User: The target is an isoprenyl transferase from Myxococcota.

Target sequence: MNERTLPRHIAIILDGNGRWATSRGLPRTKGHESGVHKVRLAARACHERKIPVLTVYAFSAANWSRPAEEVDNLMRICREFAEDAHDELVSRGVRVVVVGDIDDEVPTATRKATERLIADTAGGTSMTLALALNYGGRRDMVNAMRAVAAQARAGLLLPEDIDPVSVRRFLSTSELPDADLVIRTGGEQRLSDFLPFEAAFAELFFTETLWPDFSEATLDDALAFYARRQRRFGRTDEQVGRTATTAEIGSI

Starting nanobody, numbered sequentially along the chain: QVQLVESGGGLVQAGGSLRLSCAASGIDFSEYIMAWYRQDPGKQRALVARILSSGSTYYDDSVKGRFTISRDNAKNTVHLQMNSLKPEDTAVYYCNAQSYRSAAGYWGQGTQVTVSS

The two are predicted to dock like this:
Amino acid sequence: MNERTLPRHIAIILDGNGRWATSRGLPRTKGHESGVHKVRLAARACHERKIPVLTVYAFSAANWSRPAEEVDNLMRICREFAEDAHDELVSRGVRVVVVGDIDDEVPTATRKATERLIADTAGGTSMTLALALNYGGRRDMVNAMRAVAAQARAGLLLPEDIDPVSVRRFLSTSELPDADLVIRTGGEQRLSDFLPFEAAFAELFFTETLWPDFSEATLDDALAFYARRQRRFGRTDEQVGRTATTAEIGSI
Amino acid sequence: QVQLVESGGGLVQAGGSLRLSCAASGIDFSEYIMAWYRQDPGKQRALVARILSSGSTYYDDSVKGRFTISRDNAKNTVHLQMNSLKPEDTAVYYCNAQSYRSAAGYWGQGTQVTVSS
């Protein structure tokens, strides 16, 4: 697979931690603990394959409705990831960013650890790792709409200039490319409020693999899926711009 | 529309001082981590100092005690006071702004600092 057929932005929904744990007679928090190690594996595997952007759904806004003990454990695990992965991410030149509302809802210790990781990795140029923390895609769109409206009221933006490009500048994912490939583990086949604007044209790869069982082979299967769909279902922008159709060329 | 404009670089003798400034426009300055990076030829940019909107600072060990980073949120500026300069401090210095809340991150064009022995 060459770089022209690789996605620029992979986004992953990390599902199956609970079922992985309960199928083994373990508390759900053990599934989350096991799954967090796979976030590092996914980041490393993307880095090695020269994928420029990886977004992981670390904590959805809907997760606040879970039992308080589970929420506390998820927040502790997010903090520990930020602390434990720090030196590797810095040394690999990975820029870490957050998308979502990290402010008042996220516990202070988790927020501070995440802010330090962001600050210490901000100069990285080899890859961007985006952590969707306290993220809701529809909420992010509403926040963007309010920001656009405020700009228009202030005379800084004309309503007739509002379009997908201008709206994206106000999403928490601004400065990232749209998602090209969305991977969901755990068997469900839906987006669950993950990147609804940014993934509008993404290839969607759904797998029964539970997140704690995620591997480089899982990633490579998703990449092979992506490559087949780019060739089967349409021409690349380069092919449209320069290719004359001939009847004697085989399947694309 | 986002601009970071550095100033205050130049040539100075070893032991001297410079004050770098970075003026930011087009961002809500209070929502950004501000930093100074340096780049040696053929190398990646390296963090020199950063300052959170709270005023909390971090310094690379090589500049600790000699450099001071500060920010003025009302004027949308960040500064690097560089004292006791050494020839090894010679580099292009870049201002950086990184959002706490989004993927947004910006760089200035850089300012040259040259320390003669």

Expert: None of these binders has been made or assayed, so every structure and outcome is a prediction.

User: What happens with threonine in place of the binder's Ser53 and arginine in place of Ala104? Ser53, in CDR2, has no lasting contact, while Ala104, in CDR3, grazes target Arg95, Ser174 and Glu175.

Expert: Predicted binding is improved, and this mutant becomes the template. Thr53 hydrogen-bonds to target Glu115 through both backbone and side chain. Arg104 bonds to target Ser174 and the backbone of Arg169, Phe170 and Leu171, and rests against Glu175. Arginine's long reach and hydrogen-bond donors probably suit those backbone carbonyls, though either edit could explain the gain.

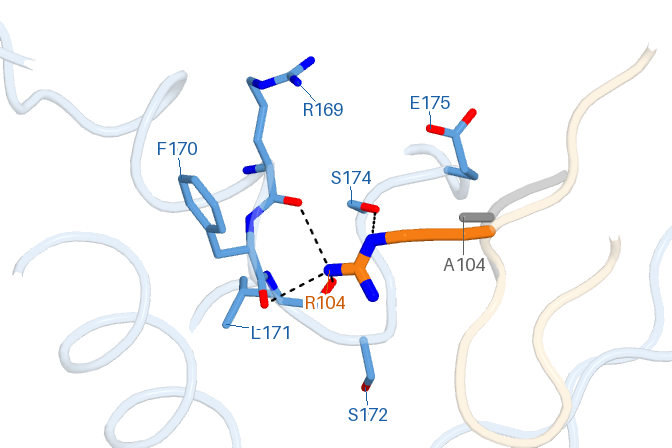
Arginine (orange) in place of Ala104 (gray), with target residues including Arg169, Phe170, Leu171 and Ser174 in blue. The close-ups each come from a single predicted structure, whose polar contacts are dashed; the text follows the consensus of the predictions, so the two can differ.

User: What about asparagine in place of Thr53 and phenylalanine in place of Ala103? Thr53 holds target Glu115. Ala103, in CDR3, nestles against target Val97, Thr173 and Leu176, its backbone bonding to Arg95 and Ser172.

Expert: The pair is computed to be strongly unfavorable, with no reliable binding arrangement. A ring may not fit where alanine lies so close to the target, but losing threonine could also contribute.

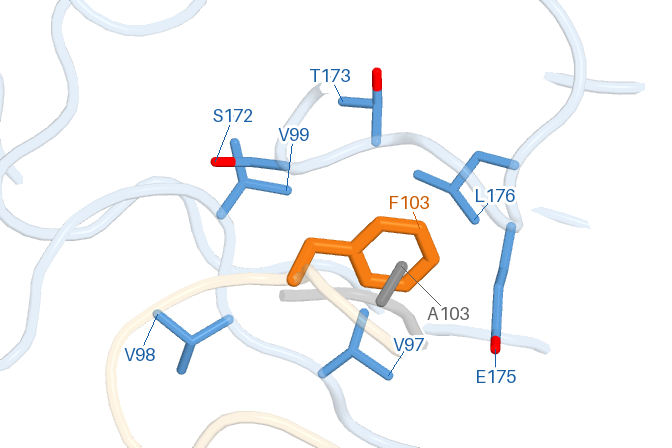
Phenylalanine in place of Ala103, near target Val97, Ser172, Thr173 and Leu176.

User: Take proline in place of Arg101 and asparagine in place of Gly105, both in CDR3. Arg101 forms a salt bridge with target Asp103, and Gly105 brushes target Arg95 and Glu175.

Expert: Predicted affinity decreases sharply, and the binder's placement becomes uncertain. Proline gives up the charge and constrains the backbone, while replacing glycine limits flexibility. Either might distort the loop.

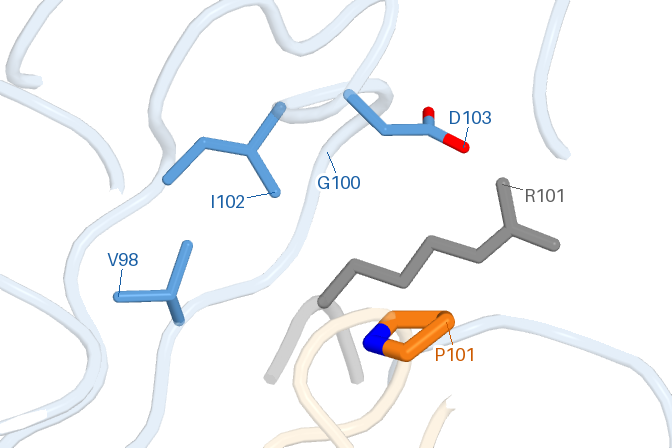
Proline in place of Arg101, overlaid on the template's pose near target Gly100, Ile102 and Asp103.

User: How does the binder fare with glutamine in place of both Ile33 and Arg104? Ile33, in CDR1, lies against a target helix at Glu115, Ile118 and Ala119. Arg104 bonds to target Ser174 and the nearby backbone.

Expert: The modelled interface deteriorates severely, leaving no trustworthy pose. One edit puts a polar amide on a largely nonpolar patch, and the other shortens and neutralizes a hydrogen-bond donor. Their effects cannot be separated.

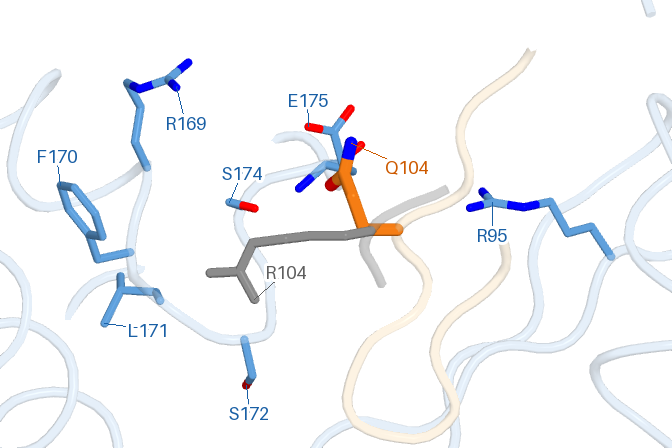
Glutamine in place of Arg104, overlaid on the template's pose near target Arg169, Phe170, Leu171 and Ser174.

User: And phenylalanine in place of Tyr100? This CDR3 tyrosine touches target Ile102, Asp103 and Glu115, and hydrogen-bonds to Asp103.

Expert: Predicted binding is essentially unchanged, so the template keeps tyrosine. Phe100 retains only the contact with target Ile102, which suggests that the hydroxyl's bond adds little.

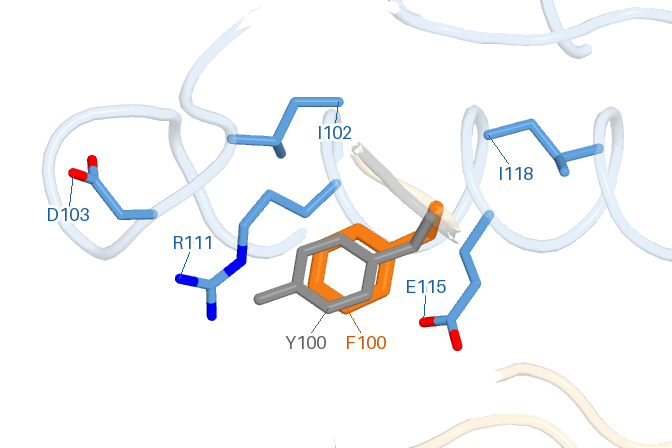
Phenylalanine in place of Tyr100, near target Ile102, Asp103 and Glu115.

User: Consider asparagine in place of Ile33 with phenylalanine in place of Gln98. Ile33 covers the target helix, while Gln98, in CDR3, hydrogen-bonds to target Arg95 and touches Ile118.

Expert: This combination is predicted to impair binding greatly, and no dependable complex emerges. Phenylalanine cannot reproduce glutamine's hydrogen bond, and asparagine offers little nonpolar surface, so both are plausible causes.

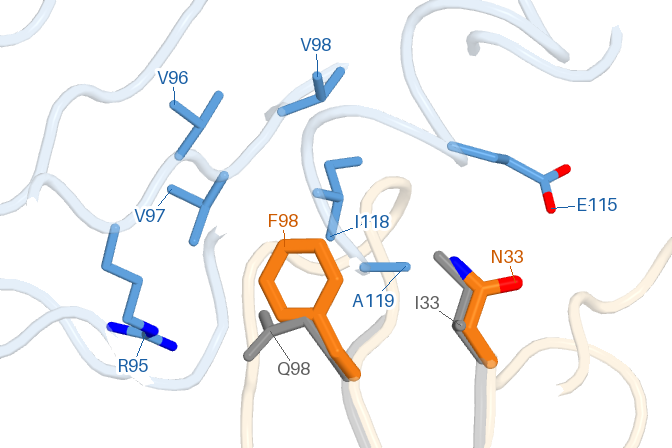
Phenylalanine in place of Gln98 and asparagine in place of Ile33, overlaid on the template's pose near target Arg95, Ile118 and Ala119.

User: What does valine in place of Phe29 do? This CDR1 residue makes no consistent contact with the target.

Expert: Predicted binding is greatly reduced, and the docking becomes unreliable. Target contacts do not explain this. Phenylalanine here often tucks into a nanobody's core, so a smaller residue may leave CDR1 poorly supported.

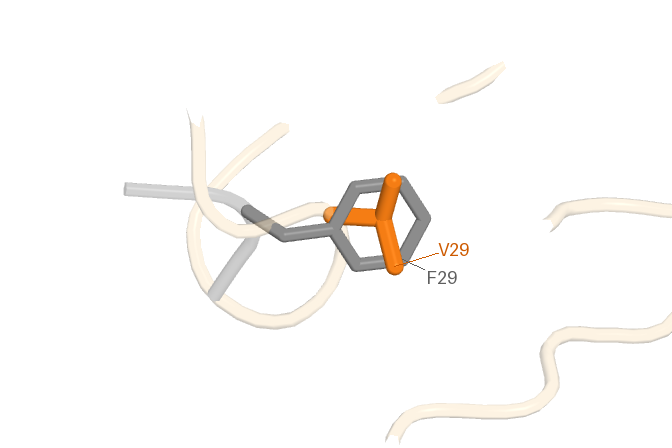
Valine in place of Phe29, overlaid on the template's pose, with no target residue close enough to draw.

User: Suppose we have valine in place of Ile33 and arginine in place of Ser99. Ile33 meets target Glu115, Ile118 and Ala119, while Ser99, in CDR3, just skims Ile118.

Expert: The mutant is computed to be highly unfavorable, without a convincing bound position. Valine may fall short of the helix, or the bulky arginine may crowd the interface.

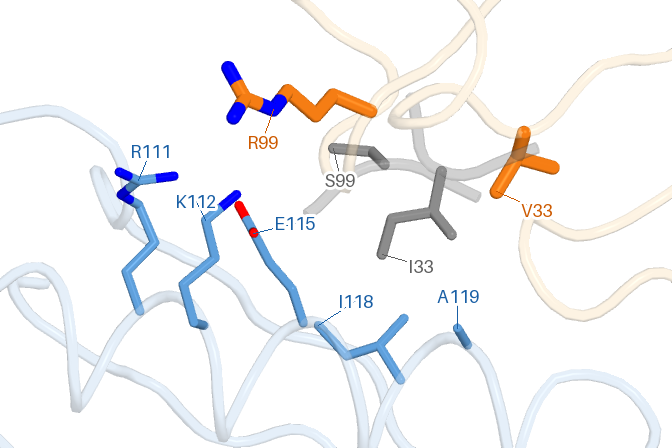
Valine in place of Ile33 and arginine in place of Ser99, near target Glu115, Ile118 and Ala119.

User: How about leucine in place of Ile33 and glycine in place of Tyr58? Ile33 sits on that same helix, and Tyr58, in CDR2, has no stable target contact.

Expert: Predicted affinity increases substantially, and both edits enter the template. Leu33 touches the same target residues as isoleucine, and Gly58 stays out of contact. Elsewhere, the binder's Leu47 now meets target Asp120, and its Leu52 meets Arg116. Leucine's shape or the removal of the tyrosine ring may let the binder settle closer, but the contacts do not show which.

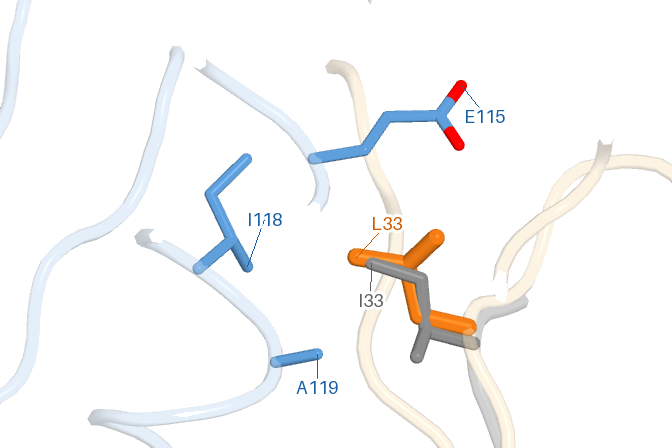
Leucine in place of Ile33, beside target Glu115, Ile118 and Ala119.

User: What follows from asparagine in place of Leu33, which rests on target Glu115, Ile118 and Ala119?

Expert: Predicted binding is drastically reduced, with no credible pose. This edit stands alone, so position 33 itself matters. Asparagine resembles leucine in shape but is polar, which suggests that the patch needs a hydrophobic partner.

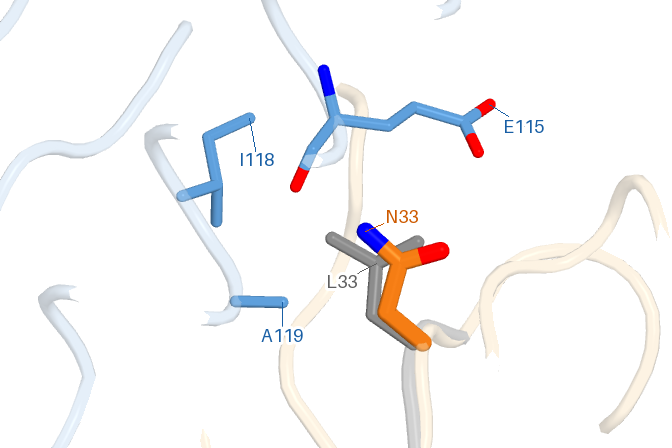
Asparagine in place of Leu33, overlaid on the template's pose near target Glu115, Ile118 and Ala119.

User: And tyrosine in place of Leu33 with tryptophan in place of Tyr100? Leu33 lies on the helix, while Tyr100 now touches target Ile102, Arg111 and Glu115 and bonds to Asp103.

Expert: The modelled interface deteriorates markedly. Tyr33 gains a hydrogen bond to target Glu115 but loses Ala119, and Trp100 touches only target Ile102 and Asp103. The binder's Thr53 loses its bond to target Arg111 and its backbone bond to Glu115, while Leu52 leaves target Arg116. One or both larger rings may push CDR2 off the helix.

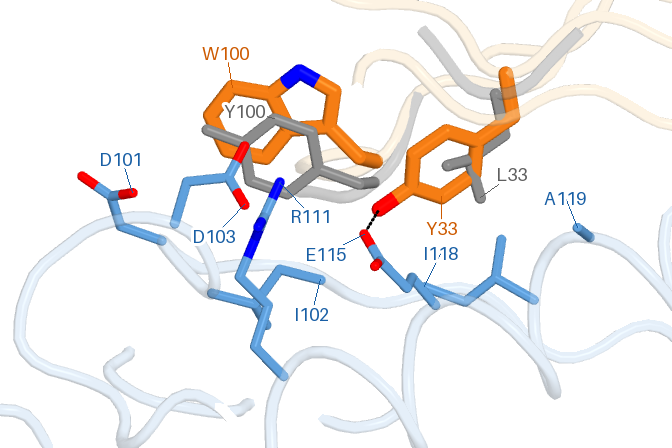
Tryptophan in place of Tyr100 and tyrosine in place of Leu33, near target Ile102, Asp103, Glu115 and Ile118.

User: What does phenylalanine in place of Tyr100 do on this template, where the tyrosine contacts target Ile102, Arg111, Glu115 and Asp103?

Expert: Predicted affinity stays about level, and tyrosine remains. Phe100 keeps the contacts with target Ile102, Arg111 and Glu115 but lacks the bond to Asp103. Again the hydroxyl seems dispensable.

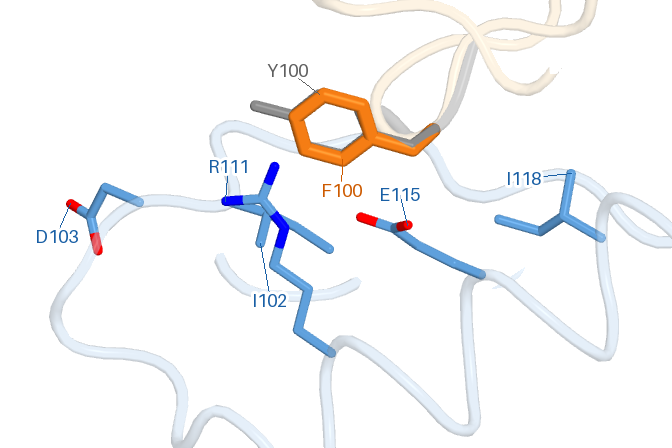
Phenylalanine in place of Tyr100, near target Ile102, Arg111 and Glu115.

User: What about aspartate in place of Ser54, a CDR2 residue that only grazes target Glu115?

Expert: The edit is predicted to improve binding and joins the template. Asp54 forms a salt bridge with target Lys112, and the binder's Tyr37 gains a hydrogen bond to the backbone of target Asp120. Pairing with the lysine's positive charge is the likely benefit.

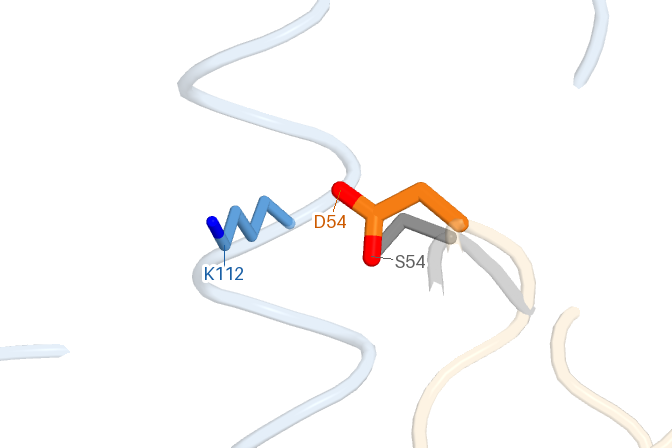
Aspartate in place of Ser54, beside target Lys112.

User: Take aspartate in place of Gln98 and tryptophan in place of Ala103. Gln98 bonds to target Arg95 and touches Ile118. Ala103 fits against target Val97 and Leu176, with backbone bonds to Arg95 and Ser172.

Expert: Together they are computed to be very unfavorable, and the binding mode is unresolved. Aspartate could attract target Arg95 but may be too short, and tryptophan probably overfills alanine's space. Neither is tried alone.

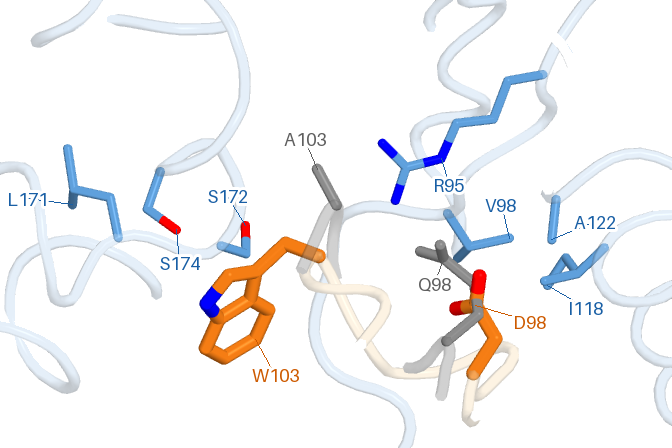
Tryptophan in place of Ala103 and aspartate in place of Gln98, near target Arg95, Ile118 and Ser172.

User: And threonine in place of Ser99, which lightly brushes target Ile118?

Expert: Predicted affinity decreases, so serine stays. Thr99 has the same faint contact, but others shift. The binder's Glu31 gains a salt bridge with target Arg111, and Ala103 a backbone bond to target Val98. Meanwhile, the binder's Thr53, Gln98 and Arg101 lose hydrogen bonds to target Arg111, Arg95 and Gly100, respectively. The added methyl may nudge CDR3 out of position.

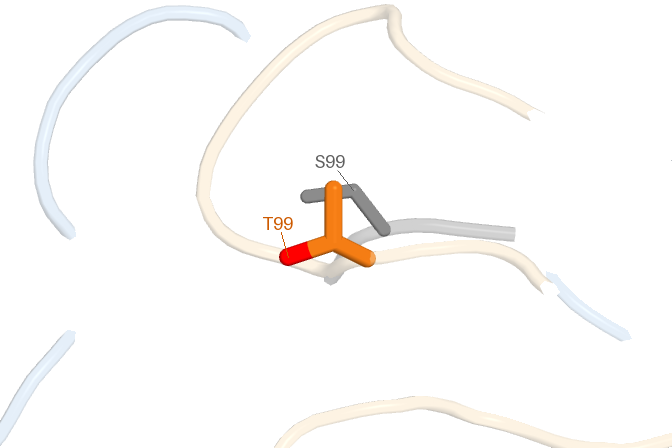
Threonine in place of Ser99, with no target residue close enough to draw.

User: Which design is best overall?

Expert: It is the template carrying Leu33, Thr53, Asp54, Gly58 and Arg104. Its predicted binding is greatly improved over the start, and its interface is modelled with confidence.

Final sequence: QVQLVESGGGLVQAGGSLRLSCAASGIDFSEYLMAWYRQDPGKQRALVARILTDGSTGYDDSVKGRFTISRDNAKNTVHLQMNSLKPEDTAVYYCNAQSYRSARGYWGQGTQVTVSS

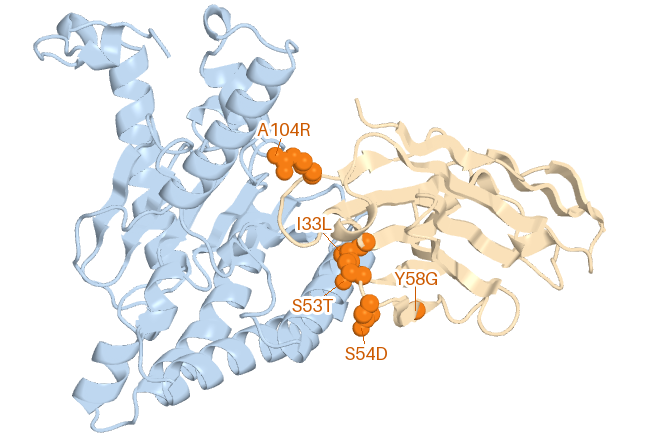
The final complex, with the target pale blue, the binder pale orange and the side chains that differ from the start as orange spheres.

User: What does this target want from a binder?

Expert: Along the target's helix, the predictions favor a hydrophobic residue such as leucine at binder position 33, over target Ile118 and Ala119. They also favor aspartate at 54, facing target Lys112. The best design has Thr53 bonding to target Arg111 and Glu115, although that edit, like Leu33, Gly58 and Arg104, helps only as part of a pair as far as these mutants show.

In CDR3, the favored pattern is Gln98 bonding to target Arg95, a small serine at 99, and tyrosine or phenylalanine at 100. Arg101, Ser102 and the compact Ala103 make backbone bonds to the target, while Arg104 reaches the target backbone from Arg169 to Leu171.

The predictions argue against asparagine at 33, threonine at 99 and valine at 29, even though that last position lies off the interface. Large rings at 33 or 103, tryptophan at 100, proline at 101 and replacements for Gln98 also look risky, on evidence from paired edits only.